# Mutating a minibinder against a Mycoplasma BspA protein

The target is a BspA family leucine-rich repeat surface protein from Mycoplasma mycoides.

Target sequence: MDEMFYGATNFDQDISNWNTENVKSMSGLFAGAENFNQSLNSWNVSKVTQMSYMFHEAKKFNQHLDKWNVSSVIDMESMFLSAESFNGKIDNWNVQNVNKLGEMFLSAVKFSQNLSKWKIKENVFENSRNIFNKTYGYEREVSEAWRRNK

Starting binder: MSEAAQPALQAFNQAYSKLYEYVKEQFRSGRSRLTIEEMMDKYDEVFEELGEEFDEATARARAAEKLGTDDEELIDLMVEALRASAEYREAAR

This is the structural model for those sequences.
Amino acid sequence: MDEMFYGATNFDQDISNWNTENVKSMSGLFAGAENFNQSLNSWNVSKVTQMSYMFHEAKKFNQHLDKWNVSSVIDMESMFLSAESFNGKIDNWNVQNVNKLGEMFLSAVKFSQNLSKWKIKENVFENSRNIFNKTYGYEREVSEAWRRNK
Amino acid sequence: MSEAAQPALQAFNQAYSKLYEYVKEQFRSGRSRLTIEEMMDKYDEVFEELGEEFDEATARARAAEKLGTDDEELIDLMVEALRASAEYREAAR
């Protein structure tokens, strides 16, 4: 399903009933879908390994994703880069298999979920740049928690 | 996070994102050669010299120096992001 709605600035149709159970990649799926804000929480993403740029510049998207099983995902780089409205619940995600997190929440203006309980591979955390905007407070607190979690 | 810290985090994110989008648009339009990566490096350099406590005059002088510019809007945006950063850290204390 890679880039299916890439740059689809006017797309905002209810696609919650799509059968996604065999999809393995959703890279860039809603990148630049500036008006998209339909619920996706019913999607079965359990086989997805690639979610890089999935909501990059999806400026209106703000839906909970707490029902997603992301345990197979290996790439979340820039997943919510410049997703200006996103503040959906994702704190319960199992991200233990993720290999790339760079820029995941960079310029995500409204994002403030507490991700301190995420368990991140040590090498991934050390090698991922600019995951958050730089408060020199919030991201230090989160990164401190991630270093303690195994 | 405290109730006071969440609004301050959102205010910081808005200020930082305005800086980010300004630099991105200036580069895309050809009005500036400053890249996002360079801006983020300069933001870090200014913070390192400023320290945890915010002082507007110092922040403005360091921003102008590190960015190597007289673009007052760019300097203003960086100073506002640094101010909002300090306000978040105070609220989160």

Every structure and binding outcome here is predicted by computation, and none has been measured.

## S17E

S17E, in the binder's first helix, sends computed binding sharply down. Ser17 rests against the target's Ser107 and hydrogen bonds to it, while the glutamate variant has no reliably predicted binding position. The target's Glu84 is nearby, so repulsion between negative charges is a plausible cause. The starting design remains the current lead.

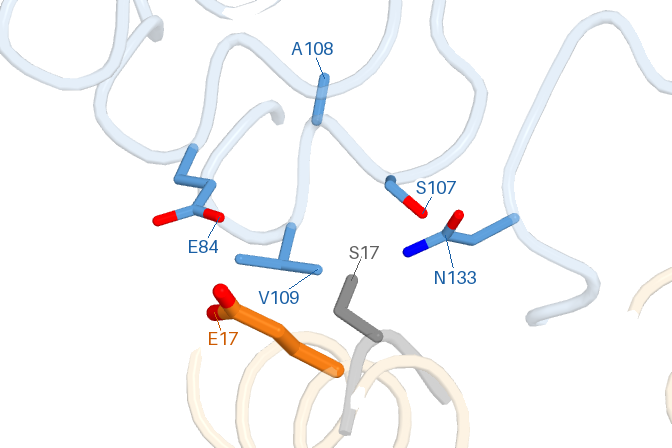
S17E, with the old side chain in gray, the new one in orange, and target residues including Glu84 and Ser107 in blue. Dashes in these pictures mark polar contacts in a single prediction; the discussion ignores those that don't recur across predictions.

## N13R

The calculation strongly disfavors N13R, and it is set aside. On helix 1, Asn13 touches the target's Val109 and hydrogen bonds to its Asn133 and Phe111 backbone. With arginine, the modelled complex becomes uncertain. A long, charged side chain probably cannot fit where a compact amide meets these partners.

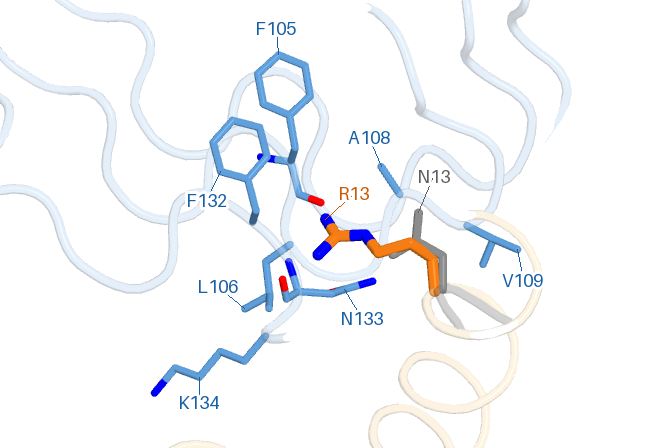
N13R laid onto the earlier design's pose, near target residues Val109, Phe132 and Asn133.

## Y16T

Predicted affinity decreases steeply with Y16T, so the current lead stays. The binder's Tyr16 lies against the target's Asn133, and with threonine there, no dependable complex emerges. Threonine may be too short to cover the same surface, and its branched side chain is also less suited to a helix.

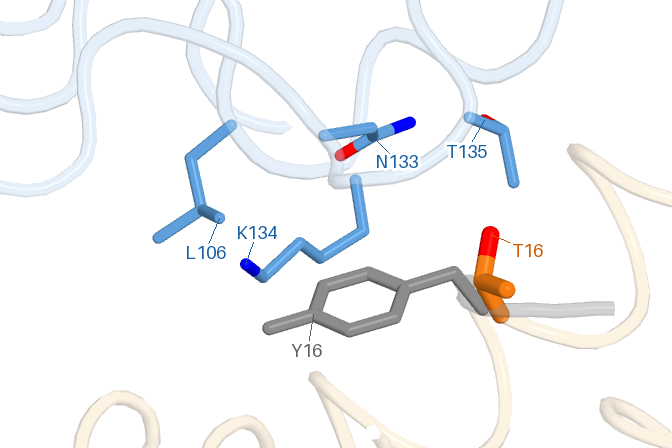
Y16T beside target residues Leu106, Asn133, Lys134 and Thr135.

## S17H

With S17H, computed binding goes up, and this variant becomes the current lead. Where serine bonded to the target's Ser107, histidine hydrogen bonds to the target's Glu84 and touches both that residue and Val109. It seems to offer the acidic neighbor a hydrogen bond donor with enough reach, where glutamate offered a like charge.

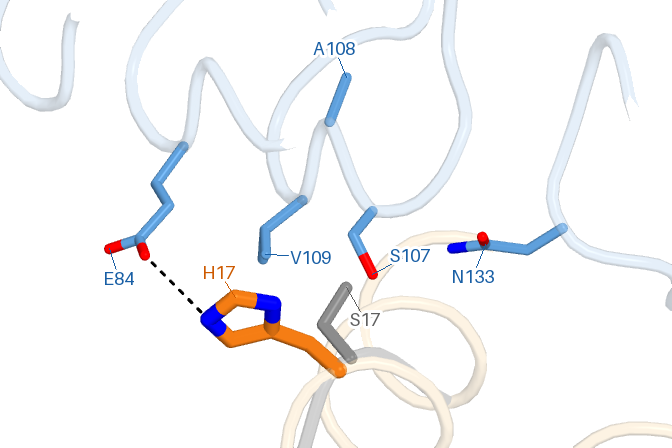
S17H among target residues Glu84, Ser107 and Val109.

## Y20Q

Adding Y20Q causes a large decrease in predicted affinity, and the mutation is dropped. Tyr20, one turn further along helix 1, covers the target's Leu106 and Ser107. The glutamine variant cannot be placed with confidence, suggesting that a flexible polar side chain is a poor substitute for a broad ring against leucine.

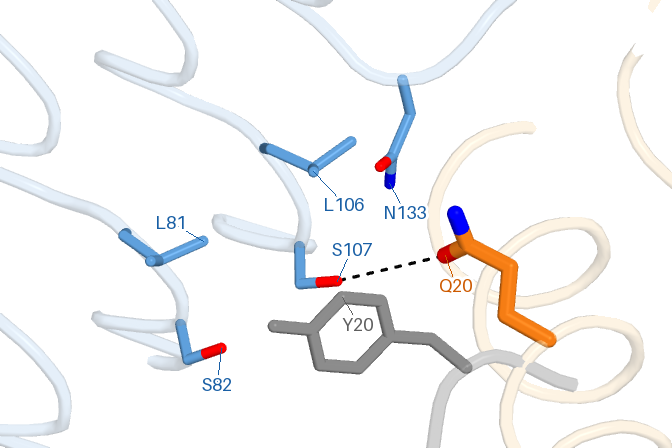
Y20Q facing target residues Leu81, Leu106 and Ser107.

## E52D

E52D leaves computed binding about the same, and the current lead keeps its glutamate. Glu52, in a binder loop, forms a salt bridge with the target's Arg140. The shorter aspartate carries the same charge but only grazes that arginine, so a close salt bridge appears dispensable.

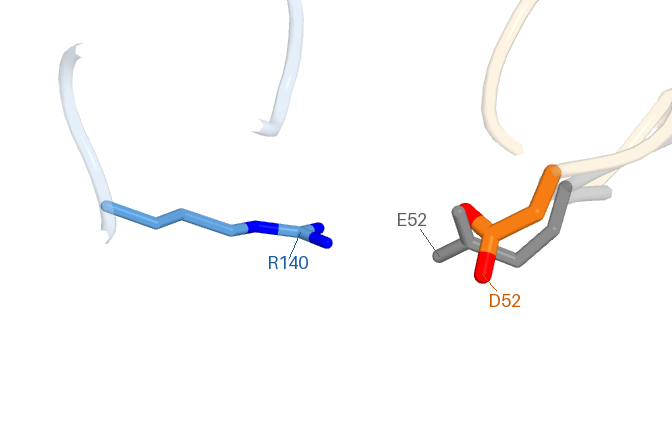
E52D alongside the target's Arg140.

## D44L

D44L is heavily disfavored by the calculation and goes no further. From helix 2, Asp44 lies against the target's Lys134, forms a salt bridge with it and hydrogen bonds to the target's Tyr136. Leucine can supply neither polar interaction, which likely explains why the variant lacks a convincing binding position.

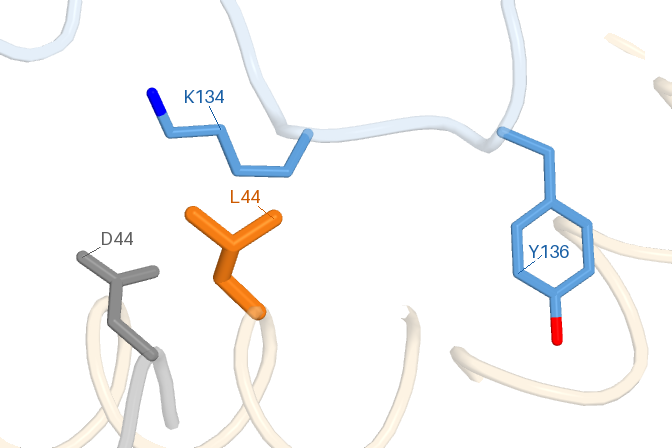
D44L next to target residues Lys134 and Tyr136.

## E52Q

Computed binding goes far down with E52Q, leaving the current lead unchanged. Glutamine is about as long as glutamate but cannot form a salt bridge with the target's Arg140, and the predicted complex becomes unreliable. Since aspartate is tolerated, negative charge seems to matter more here than reach.

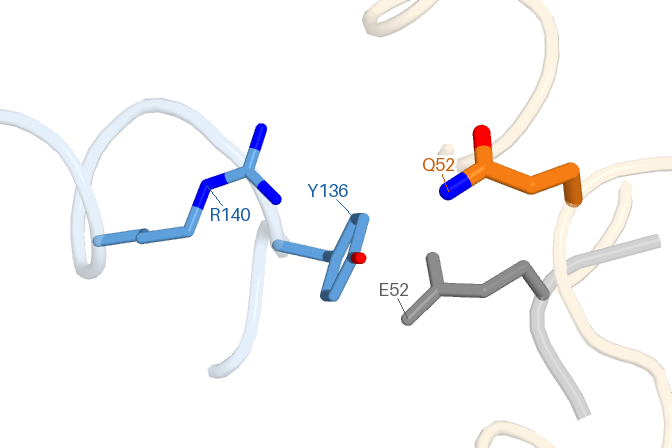
E52Q with target residues Tyr136 and Arg140.

## H17Y

Predicted affinity decreases greatly with H17Y, so histidine stays. The binder's His17 fits against the target's Glu84 and Val109, whereas tyrosine yields no trustworthy arrangement. Tyrosine can donate a hydrogen bond too, but its larger ring may crowd the site or carry the donor past Glu84.

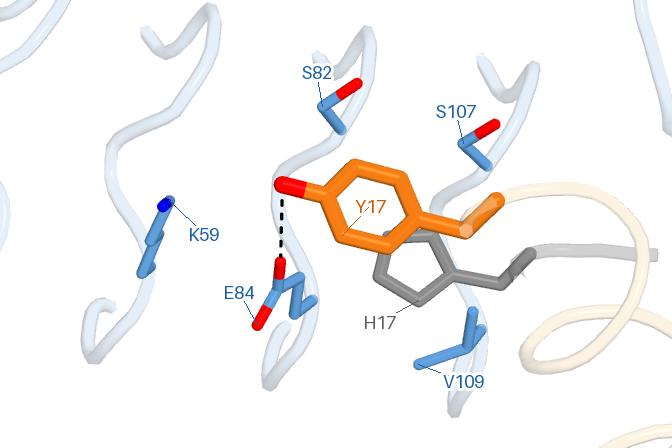
H17Y near target residues Lys59, Glu84, Ser107 and Val109.

## F12E

F12E drives computed binding down severely and is not kept. On helix 1, Phe12 lies along the target's Asn133, Lys134 and Thr135. With glutamate, the binder's placement is uncertain. Losing the ring and partly burying a charge probably costs more than any attraction to the lysine returns.

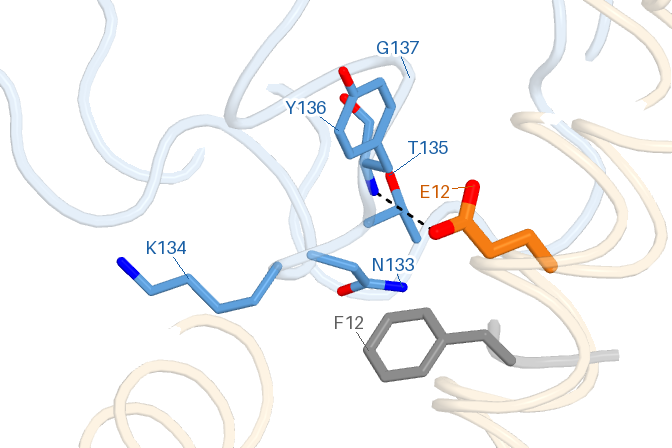
F12E against the target stretch from Asn133 to Gly137.

## Y16F

Predicted affinity increases with Y16F, making Y16F+S17H the current lead. Phe16 keeps tyrosine's contact with the target's Asn133 and adds one with its Leu106. On helix 2, the binder's Glu37 now touches the target's Arg129, and its Met40 reaches the target's Lys134. Together with the threonine result, this suggests that the site suits an aromatic ring, which settles against leucine more easily without a hydroxyl.

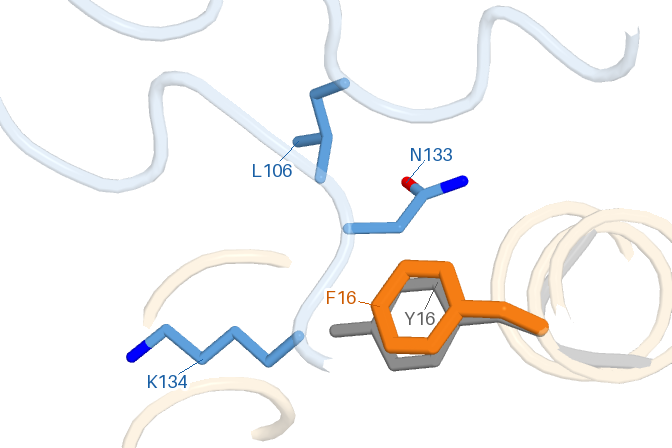
Y16F beside target residues Leu106, Asn133 and Lys134.

## A84K

The calculation favors A84K, which joins the current lead. Neither alanine nor lysine at this position on binder helix 4 makes a consistent contact with the target, so the contacts do not explain the gain. An effect on the helix or on overall charge is possible, but speculative.

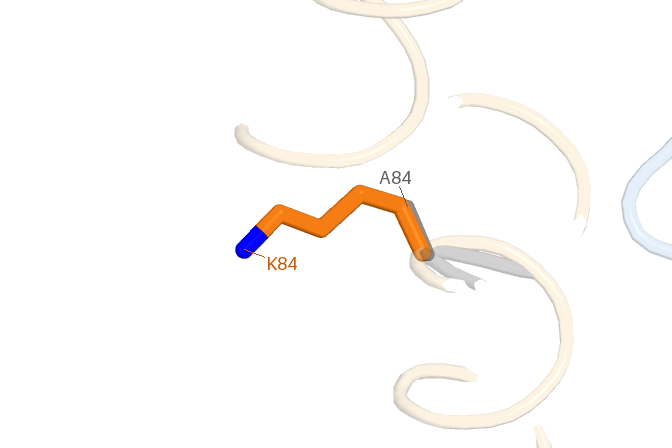
A84K on the binder, with no target residue close enough to be drawn.

## F12V

F12V brings a steep decrease in predicted affinity, and phenylalanine is retained. The binder's Phe12 spans target residues Asn133 to Thr135, while valine leaves the complex poorly defined. Both a charged and a small nonpolar replacement fare badly, so the ring's size and flat shape likely matter beyond hydrophobicity alone.

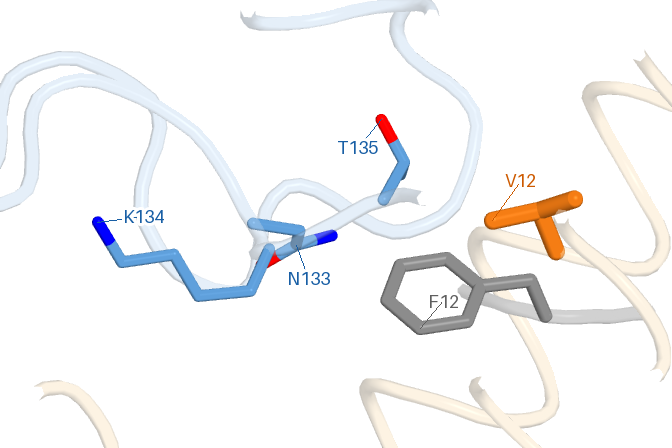
F12V facing target residues Asn133, Lys134 and Thr135.

## Y88F

Computed binding goes down with Y88F, so the current lead holds. Either ring on helix 4 touches the target's Thr135, Gly137 and Tyr138, but in the variant the binder's Leu9 loses contact with Tyr138. The hydroxyl may help organize this corner of the interface, though it shows no hydrogen bond to the target.

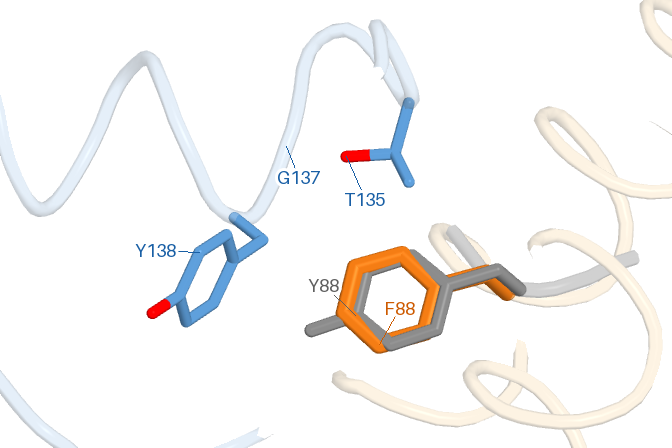
Y88F among target residues Thr135, Gly137 and Tyr138.

## F16Y

F16Y, a return to the starting residue, is disfavored by the calculation and is not carried forward. Tyr16 still touches the target's Asn133 but no longer its Leu106. The binder's His17 loses a hydrogen bond to the target's Ser107, and its Glu37 and Met40 lose their packing against the target's Arg129 and Lys134, respectively. This largely mirrors Y16F, suggesting that the hydroxyl alters how both helices sit.

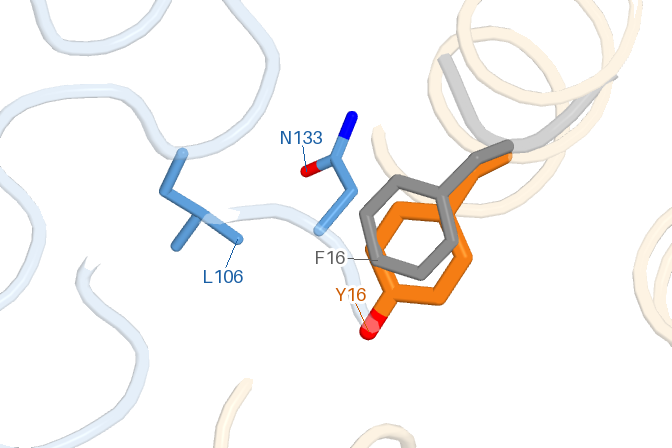
F16Y next to target residues Leu106 and Asn133.

## Y16F+S17H+A84K

The best design in the series carries Y16F+S17H+A84K, and its predicted affinity is far above that of the start.

Final binder: MSEAAQPALQAFNQAFHKLYEYVKEQFRSGRSRLTIEEMMDKYDEVFEELGEEFDEATARARAAEKLGTDDEELIDLMVEALRKSAEYREAAR

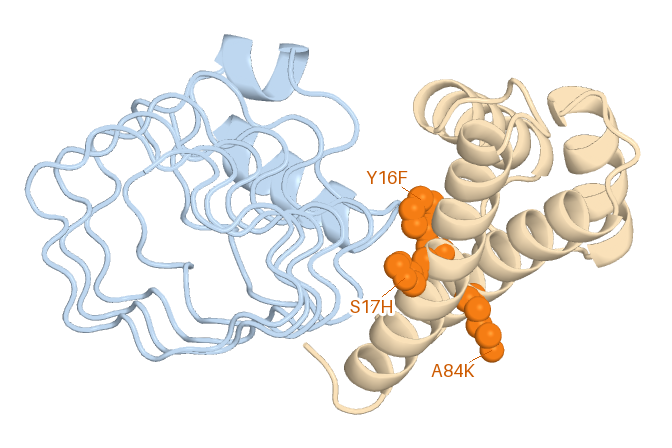
The whole final complex, with the target in pale blue, the binder in pale orange, and side chains that differ from the start as orange spheres.

## What this target wants from a binder

The predictions favor aromatic rings laid across the target's loops. On binder helix 1, Phe12 covers target residues Asn133 to Thr135, while Phe16 and Tyr20 share the target's Leu106. On helix 4, Tyr88 meets the target's Thr135, Gly137 and Tyr138. The choice of ring is local, with phenylalanine preferred at binder position 16 and tyrosine at 88.

Around those rings, the calculation favors polar side chains matched to their partners: binder Asn13 for the target's Asn133 and nearby backbone, His17 for its Glu84 and Ser107, Asp44 for its Lys134 and Tyr136, and either acidic residue at 52 near its Arg140. Lysine at binder position 84 is also favored, for reasons that remain unclear.

On the binder, the predictions argue against trading the rings at 12, 16 and 20 for smaller or more polar side chains, placing arginine at 13, putting glutamate or tyrosine at 17, and removing the negative charge at 44 or 52.